Engineer: The starting design is a 71-residue minibinder against an SRPBCC domain-containing protein from Miniimonas arenae.

Target sequence, possibly one domain of the protein: MAHEGSDGTGDVPGGAPGSDATGSDVAEMIVAVAAPLASVRAAWTSEGMASWWWPMFGDTTYDFAPAVGRSWRIATAEGGFGARGEFLDVDEDLIVLTWWWETDEDQTEADTVTVSFALGVGETQVHVAHRARPAALADLREGWLDCLERLAAQY

Starting binder sequence: MSPEKRRLYRRLAELHRKMEQAKAAIRILKEWAEEQGEPESAVGGPMHFLEGRLAELQEKYRETLAAFEAA

Computed backbone of the complex, before any changes:
């Protein structure tokens, strides 16, 4: 077994574009959102995430307010999982954070997630790069794509 | 009961609770999709995650039970 509980909230998107998606320790996902960058960026907050980040559990707490050095946490007793970490870098077009699964007994170092926002014509491209153990990458791709598709559908 | 057997017993109880929690979460996903008038594919990501977690817990439980009976 590659890793018990390695994908605690594991809504990772399937198949990243190109051969770089098969990198040994990073899952990359890109989605286009038909909205201005500031609007899409604002969805990455406690209030915004409740509509697209696994909204199926009614007791989820979303403590996600990007600011360098601030802690974050999203957890649900009904879902039986949680994740937490710290923001390492925050800008209008960038969020970098560490990621610990609260239910993963085998995780010995934090994952690192980089979220980038790029302005396009009539859209914002959201790029998520989630660095983790290789065994977790496929599930992370599936889970992130599910979430990101739900984010995009809001617009 | 030996210290090892007692430890394995506590581990079995913990695994059982986690399995029941995962089963309950799977029911919540199915109910949510039904309430939205959506197919279960609308919760496919979380569903696959929870089903995988349940399978891992069931495997761990089986292994731990065998060790408990042998201890």
């Amino acid at each position: 077994m590659a890793h018990e509980g390695s994908d605690g909230t594991g809504d990772v998107p399937g198949g990243a574009p190109g051969s770089d998606a098969t990198g040994s320790d990073v899952a990359e996902m890109i989605v286009a959102v038909a909205a201005p960058l500031a609007s899409v960026r604002a969805a990455w907050t406690s209030e915004g995430m409740a509509s697209w980040w696994w909204p199926m559990f009614g007791d989820t707490t979303y403590d996600f307010a990007p600011a360098v050095g601030r802690s974050w946490r999203i957890a649900t007793a009904e879902g039986g999982f949680g994740a937490r970490g710290e923001f390492l870098d925050v800008d209008e077009d960038l969020i970098v954070l560490t990621w610990w699964w609260e239910t993963d007994e085998d995780q010995t170092e934090a994952d690192t997630v980089t979220v980038s926002f790029a302005l396009g014509v009539g859209e914002t491209q959201v790029h998520v790069a989630h660095r983790a153990r290789p065994a977790a990458l496929a599930d992370l791709r599936e889970g992130w794509l599910d979430c990101l598709e739900r984010l995009a559908a809001q617009y | 009961m030996s210290p090892e057997k007692r430890r394995l017993y506590r581990r079995l109880a913990e695994l059982h609770r986690k399995m029941e929690q995962a089963k309950a979460a799977i029911r919540i996903l199915k109910e949510w999709a039904e309430e939205q008038g959506e197919p279960e594919s609308a919760v496919g990501g979380p569903m696959h995650f929870l089903e995988g977690r349940l399978a891992e817990l069931q495997e761990k439980y089986r292994e731990t039970l065998a060790a408990f009976e042998a201890a």

How does the binder sit?

Analyst: The structures and binding outcomes here are all computed, not measured. Two binder helices meet a site made largely of target loops. On helix 1, Ala25, Ile28, Leu29 and Trp32 lie along the target's Met56, Phe57, Glu78 and Gly79, while Arg11 and Lys18 form salt bridges with its Glu105. On helix 2, Pro46, Phe49 and Leu50 cover a patch that includes target Trp54 and Phe81, and His48 rests against target Glu142.

Engineer: The first variant has two mutations in binder helix 2, Phe49 to Asn and Arg53 to Met. Phe49 lies against target Trp54 and Phe81, and Arg53 grazes target Gly80 and Thr103. Does the pair strengthen or weaken the modelled complex?

Analyst: It is predicted to weaken it, so the starting design remains the incumbent, the best so far. No reliable pose emerges. Losing the aromatic ring could be responsible, but this variant cannot separate the two mutations.

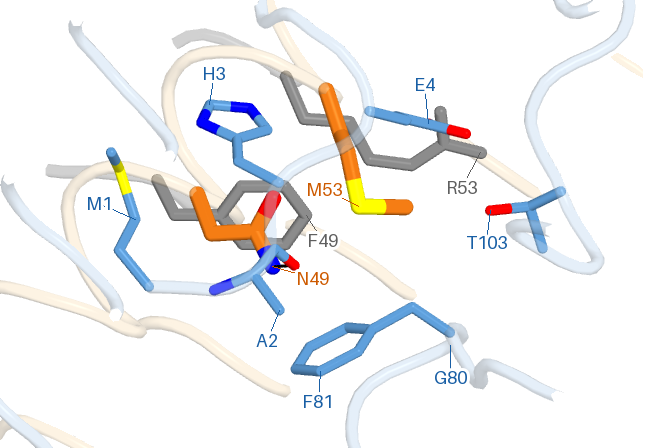
Phe49 to Asn and Arg53 to Met, with old side chains gray, new ones orange, and target residues, including Gly80, Phe81 and Thr103, blue. Dashes in these pictures mark polar contacts in a single prediction; a bond that most other predictions lack is treated as absent in the text.

Engineer: Briefly, what does Phe49 to Asn alone do to predicted binding?

Analyst: It impairs it, and the binder's placement is again uncertain. A small polar amide probably cannot replace a phenyl ring against the target's aromatic Trp54 and Phe81.

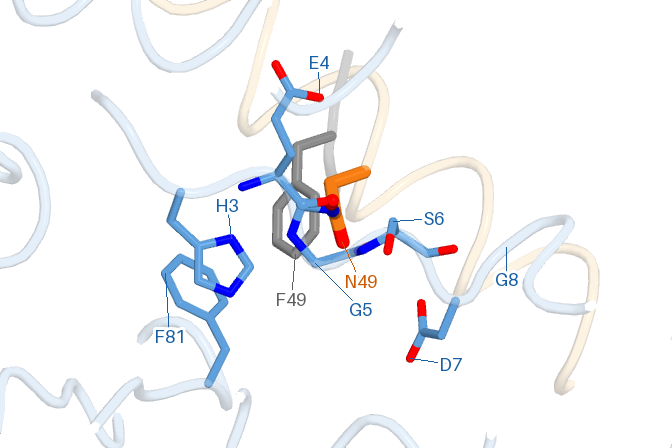
Phe49 to Asn, with target Phe81 and the stretch from His3 to Gly8.

Engineer: Gln21 in binder helix 1 hydrogen-bonds to the backbone of target Ala77 and rests on Gly80. With Gln21 to Leu, would you expect a stronger or weaker binder?

Analyst: Neither; predicted binding is comparable, and the incumbent keeps Gln21. Leucine only brushes target Ala77 and Glu78. Its side chain cannot make the hydrogen bond, which suggests that bond contributes little overall.

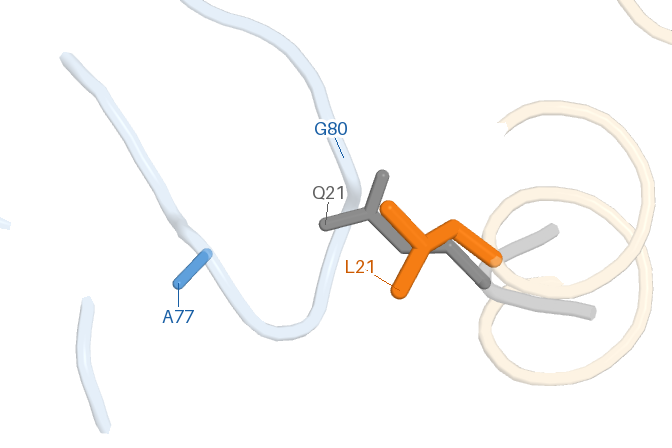
Gln21 to Leu, with target Ala77 and Gly80.

Engineer: Ala42 in binder helix 2 lightly contacts target Asp146 and Arg150. Does Ala42 to Tyr bring stronger predicted binding than the incumbent's?

Analyst: No, computed binding weakens. The large ring may be hard to accommodate beside that target helix, though there is no dependable pose to confirm it.

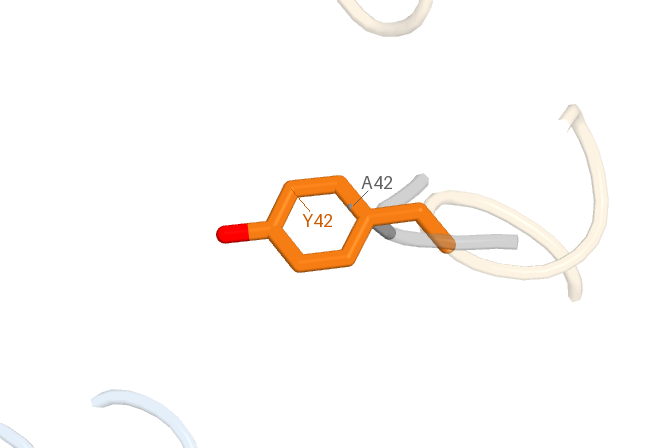
Ala42 to Tyr, with no target residue near enough to be drawn.

Engineer: At the same position, choose one label for Ala42 to Asp: beneficial, detrimental or neutral.

Analyst: Neutral in the prediction, so Ala42 stays. Aspartate still only skims target Asp146 and Arg150. The pose shifts, with binder Trp32 gaining contact with target Pro55 and binder Pro46 losing target Met56. Those changes may offset each other.

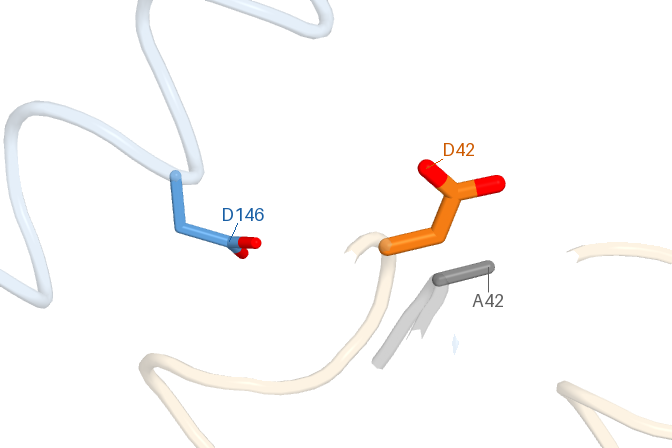
Ala42 to Asp, with target Asp146.

Engineer: Binder Trp32, on helix 1, leans on target Met56, while Arg53 just reaches target Gly80 and Thr103. Do Trp32 to Tyr and Arg53 to His together strengthen or weaken the modelled complex?

Analyst: They weaken the modelled complex and leave its arrangement unclear. Tyrosine may cover the methionine less well, and histidine lacks arginine's reach, but neither mutation can be singled out.

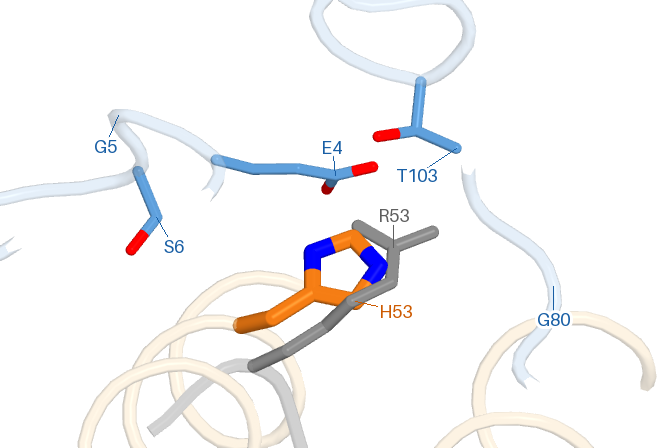
Arg53 to His, with target residues including Gly80 and Thr103.

Engineer: Ile28 in binder helix 1 sits against target Phe57 and Glu78. In brief, how does Ile28 to Gly affect binding?

Analyst: It greatly impairs predicted binding, and no convincing pose remains. Glycine removes the branched hydrocarbon that met Phe57 and also tends to loosen helices, so both packing and helix stability may suffer.

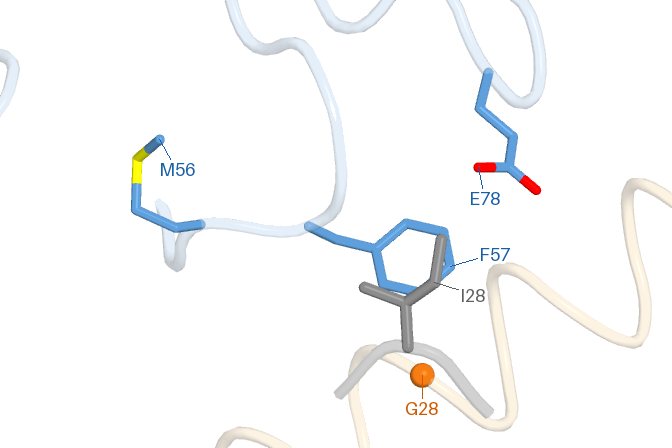
Ile28 to Gly, with target Met56, Phe57 and Glu78.

Engineer: Glu59 in binder helix 2 has no consistent contact with the target. Would you expect Glu59 to Tyr to give a stronger or weaker binder?

Analyst: A weaker one, by the prediction, with no well-defined placement. Since the glutamate has no steady partner to lose, the contacts do not explain this result.

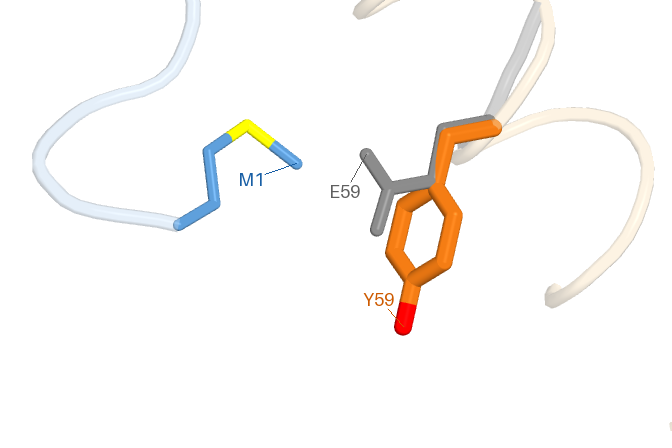
Glu59 to Tyr, laid onto the earlier design's pose, with target Met1.

Engineer: Back to binder Trp32, against target Met56. Does Trp32 to Glu give stronger computed binding than the incumbent?

Analyst: No, predicted binding weakens sharply, and the complex cannot be placed reliably. A charged carboxylate is a poor partner for methionine. Both replacements at this position fit a preference for a broad, largely nonpolar ring, although the tyrosine comes with a second mutation.

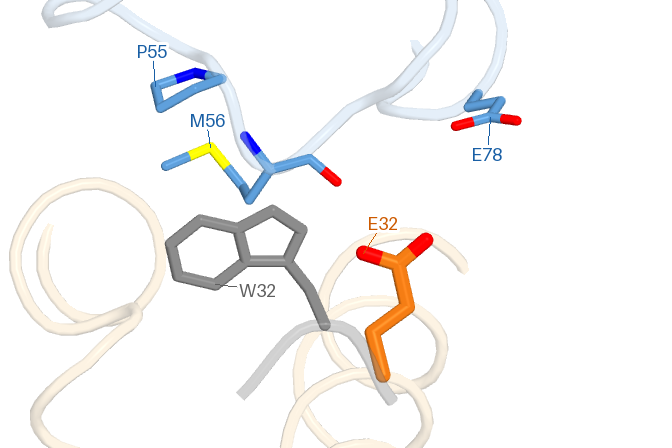
Trp32 to Glu, with target Pro55, Met56 and Glu78.

Engineer: Binder Ala25, on helix 1, nestles against target Phe57 and Gly79, while Glu59 has no regular partner. Is Ala25 to Leu with Glu59 to Phe beneficial, detrimental or neutral?

Analyst: Detrimental, as computed, and without a trustworthy pose. Leucine may crowd the target loops. However, an aromatic residue at 59 is unfavorable by itself in the tyrosine variant, so either mutation could be responsible.

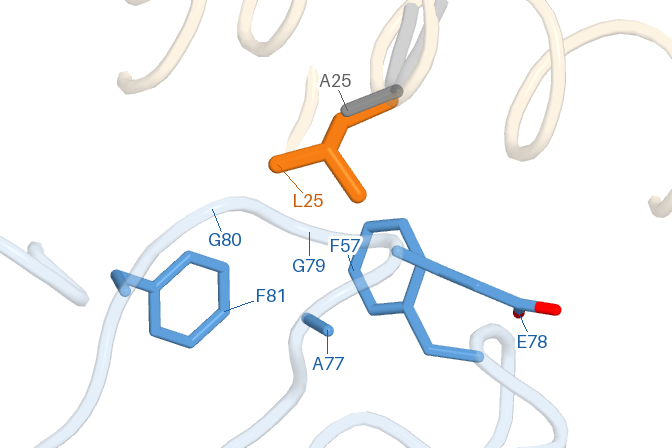
Ala25 to Leu, laid onto the earlier design's pose, with target Phe57 and Ala77 through Phe81.

Engineer: Binder Arg53 has only glancing contact with target Gly80 and Thr103. Does Arg53 to Asn alone strengthen or weaken the predicted complex?

Analyst: It weakens the predicted complex, leaving the pose unresolved. Such light contacts explain little. Arginine's length, charge or helix preference may matter, which would fit all three variants that replace it.

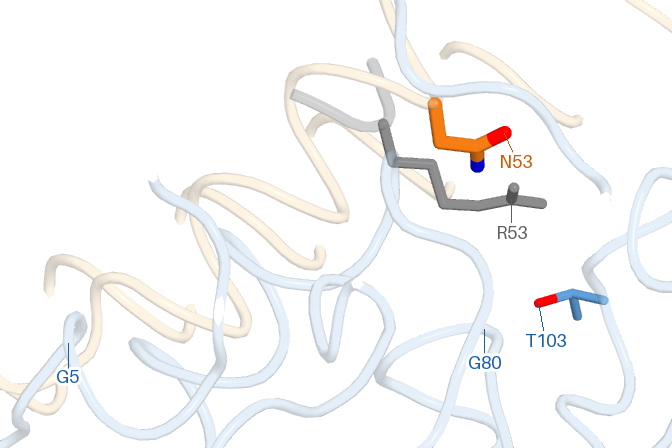
Arg53 to Asn, with target Gly5, Gly80 and Thr103.

Engineer: Briefly, what about Glu59 to Ile, at that binder position with no steady target contact?

Analyst: No clear effect on predicted binding, and Glu59 is retained. Isoleucine makes no lasting contact either. The negative charge therefore seems dispensable, and the trouble with tyrosine may lie in its ring.

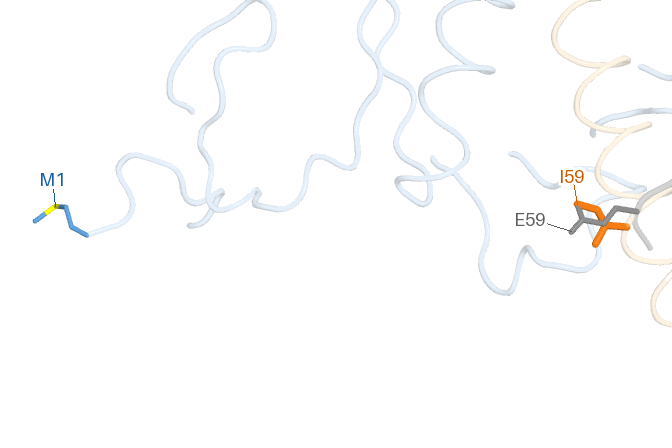
Glu59 to Ile, with target Met1.

Engineer: If binder Ala25, beside target Phe57 and Gly79, takes the mutation Ala25 to Pro, is the expected binding stronger or weaker?

Analyst: It is expected to be weaker, and no clear pose forms. Proline lacks the backbone amide hydrogen a helix needs and may distort helix 1 at the interface. This and the leucine variant are both consistent with a snug site that suits alanine.

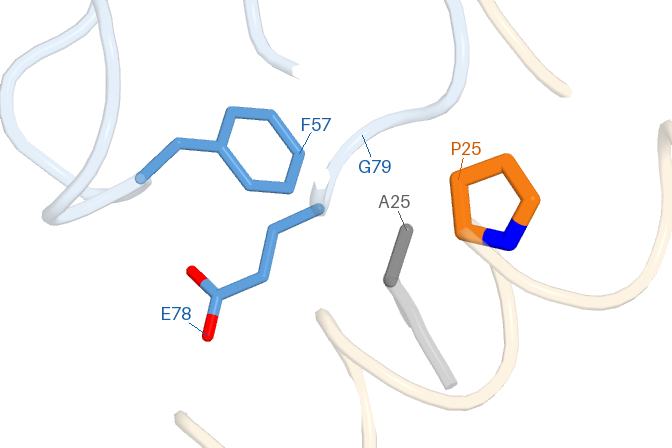
Ala25 to Pro, with target Phe57, Glu78 and Gly79.

Engineer: In binder helix 2, Leu50 touches target Phe81, and Glu56 has no persistent contact. Do Leu50 to Arg and Glu56 to Phe bring stronger modelled binding than the incumbent's?

Analyst: No, modelled binding is far weaker, with no credible pose. Putting a charge against Phe81 is a plausible cause, but the new phenylalanine's share is unknown.

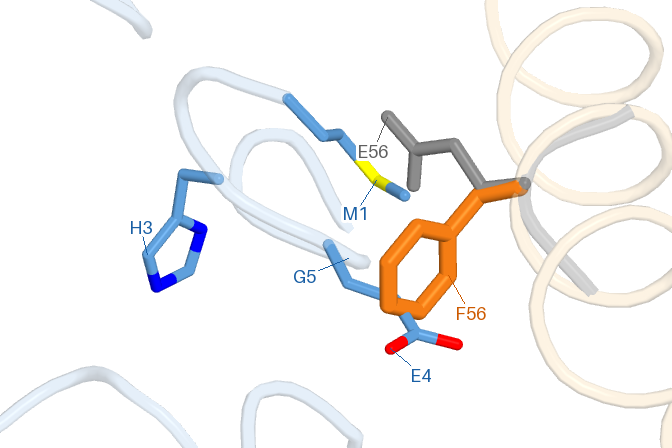
Glu56 to Phe, laid onto the earlier design's pose, with target Met1, His3, Glu4 and Gly5.

Engineer: Pro46 in binder helix 2 contacts target Trp54, Met56 and Asp146. Which label fits Pro46 to Leu: beneficial, detrimental or neutral?

Analyst: Beneficial, by a large predicted margin, and this variant becomes the incumbent. Leu46 settles against target Met56 and Phe81. Binder Trp32 gains target Pro55, and the backbone of binder Gly44 hydrogen-bonds to target Asp146, while binder His48 loses its packing against target Glu142. Leucine probably fills the hydrophobic patch better, and removing proline may free the nearby backbone to approach Asp146.

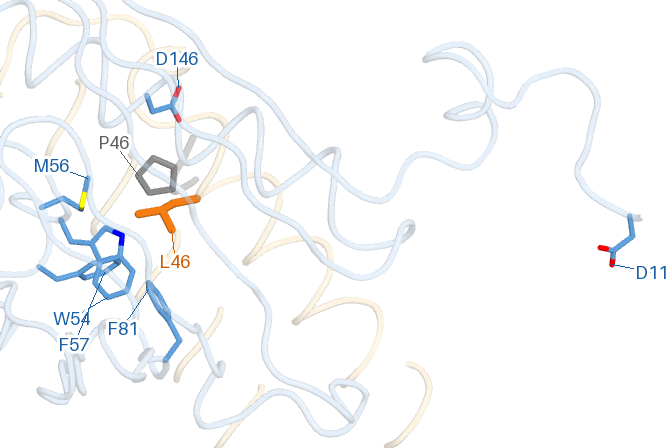
Pro46 to Leu, with target residues including Trp54, Met56, Phe57, Phe81 and Asp146.

Engineer: In that incumbent, Leu29 on helix 1 lies against target Met56 and Phe57, and Lys60 on helix 2 forms a salt bridge with target Glu105. Do Leu29 to Ala and Lys60 to Arg strengthen or weaken the computed complex?

Analyst: They are predicted to strengthen it, and both join Leu46 in the incumbent. Ala29 only grazes target Met56, and Arg60 keeps the salt bridge. Binder Leu46 now also reaches target Phe57, and its backbone takes over from Gly44 in hydrogen-bonding to target Asp146. Binder Trp32 gains target Arg150. The smaller alanine may let its neighbors settle closer, or arginine may pair better with Glu105; neither mutation is isolated.

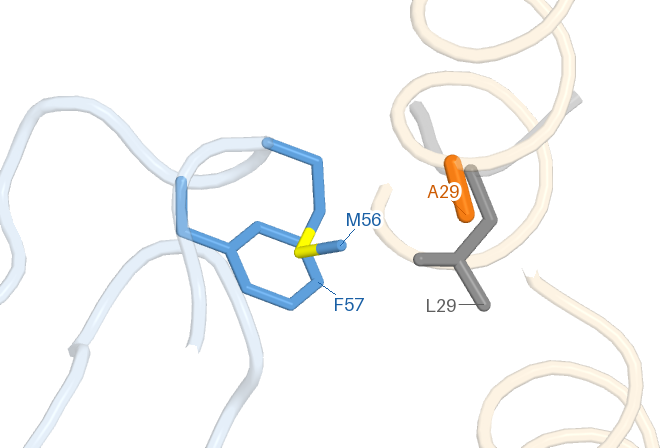
Leu29 to Ala, with target Met56 and Phe57.

Engineer: Binder Ala42 now hydrogen-bonds through its backbone to target Arg150. In short, what does Ala42 to Ser do to binding?

Analyst: It has no appreciable predicted effect, so the incumbent stands. Serine keeps the same bond, presumably because a backbone interaction can tolerate either small side chain.

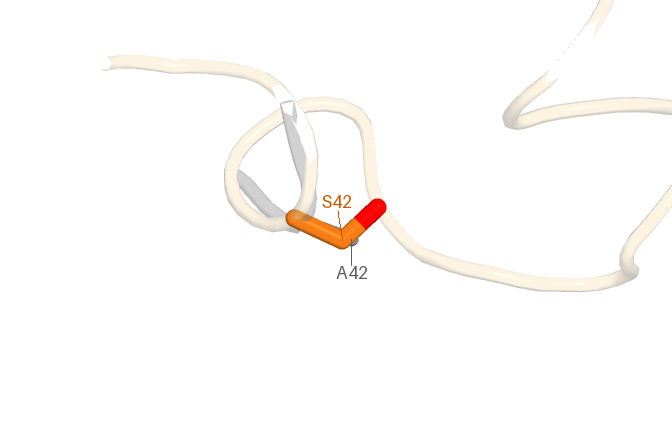
Ala42 to Ser, with no target residue close enough to appear.

Engineer: Which design is best overall?

Analyst: The one carrying Leu29 to Ala, Pro46 to Leu and Lys60 to Arg. It is predicted to bind far better than the start, with a confidently modelled interface.

Final binder sequence: MSPEKRRLYRRLAELHRKMEQAKAAIRIAKEWAEEQGEPESAVGGLMHFLEGRLAELQERYRETLAAFEAA

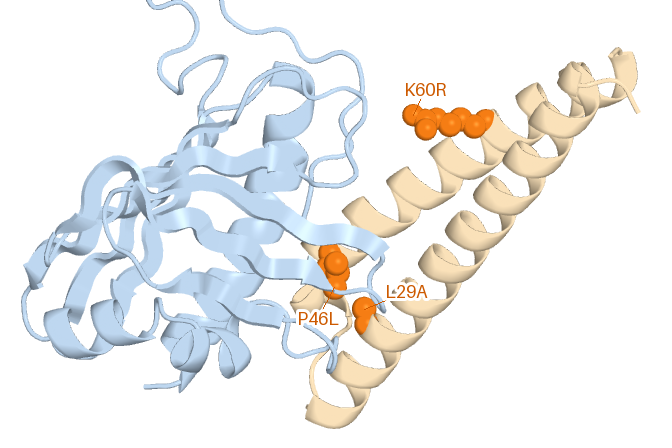
The final complex, with the target pale blue, the binder pale orange, and the changed side chains Ala29, Leu46 and Arg60 as orange spheres.

Engineer: So what does this target want from a binder?

Analyst: The predictions favor well-fitted hydrophobic cover for target Met56, Phe57 and Phe81. On binder helix 1, that means a small Ala25, a branched Ile28 and a broad Trp32. On helix 2, it means leucine at 46, an aromatic Phe49 and probably a nonpolar Leu50. More bulk is not always favored, since Ala29 with Arg60 outperforms Leu29 with Lys60.

Around that core, the binder backbone hydrogen-bonds to target Arg150 at Ala42 and to target Asp146 at Gly45 and Leu46. Binder His48 hydrogen-bonds to target Glu142, and the positive Arg60 pairs with target Glu105. The binder tolerates leucine at 21, aspartate or serine at 42 and isoleucine at 59, without gain.

The predictions disfavor stripping the side chain from 28, a negative charge at 32, proline at 25, asparagine at 49 or 53, and tyrosine at 42 or 59. Leucine at 25 and arginine at 50 also look risky, though that evidence comes only from paired mutations.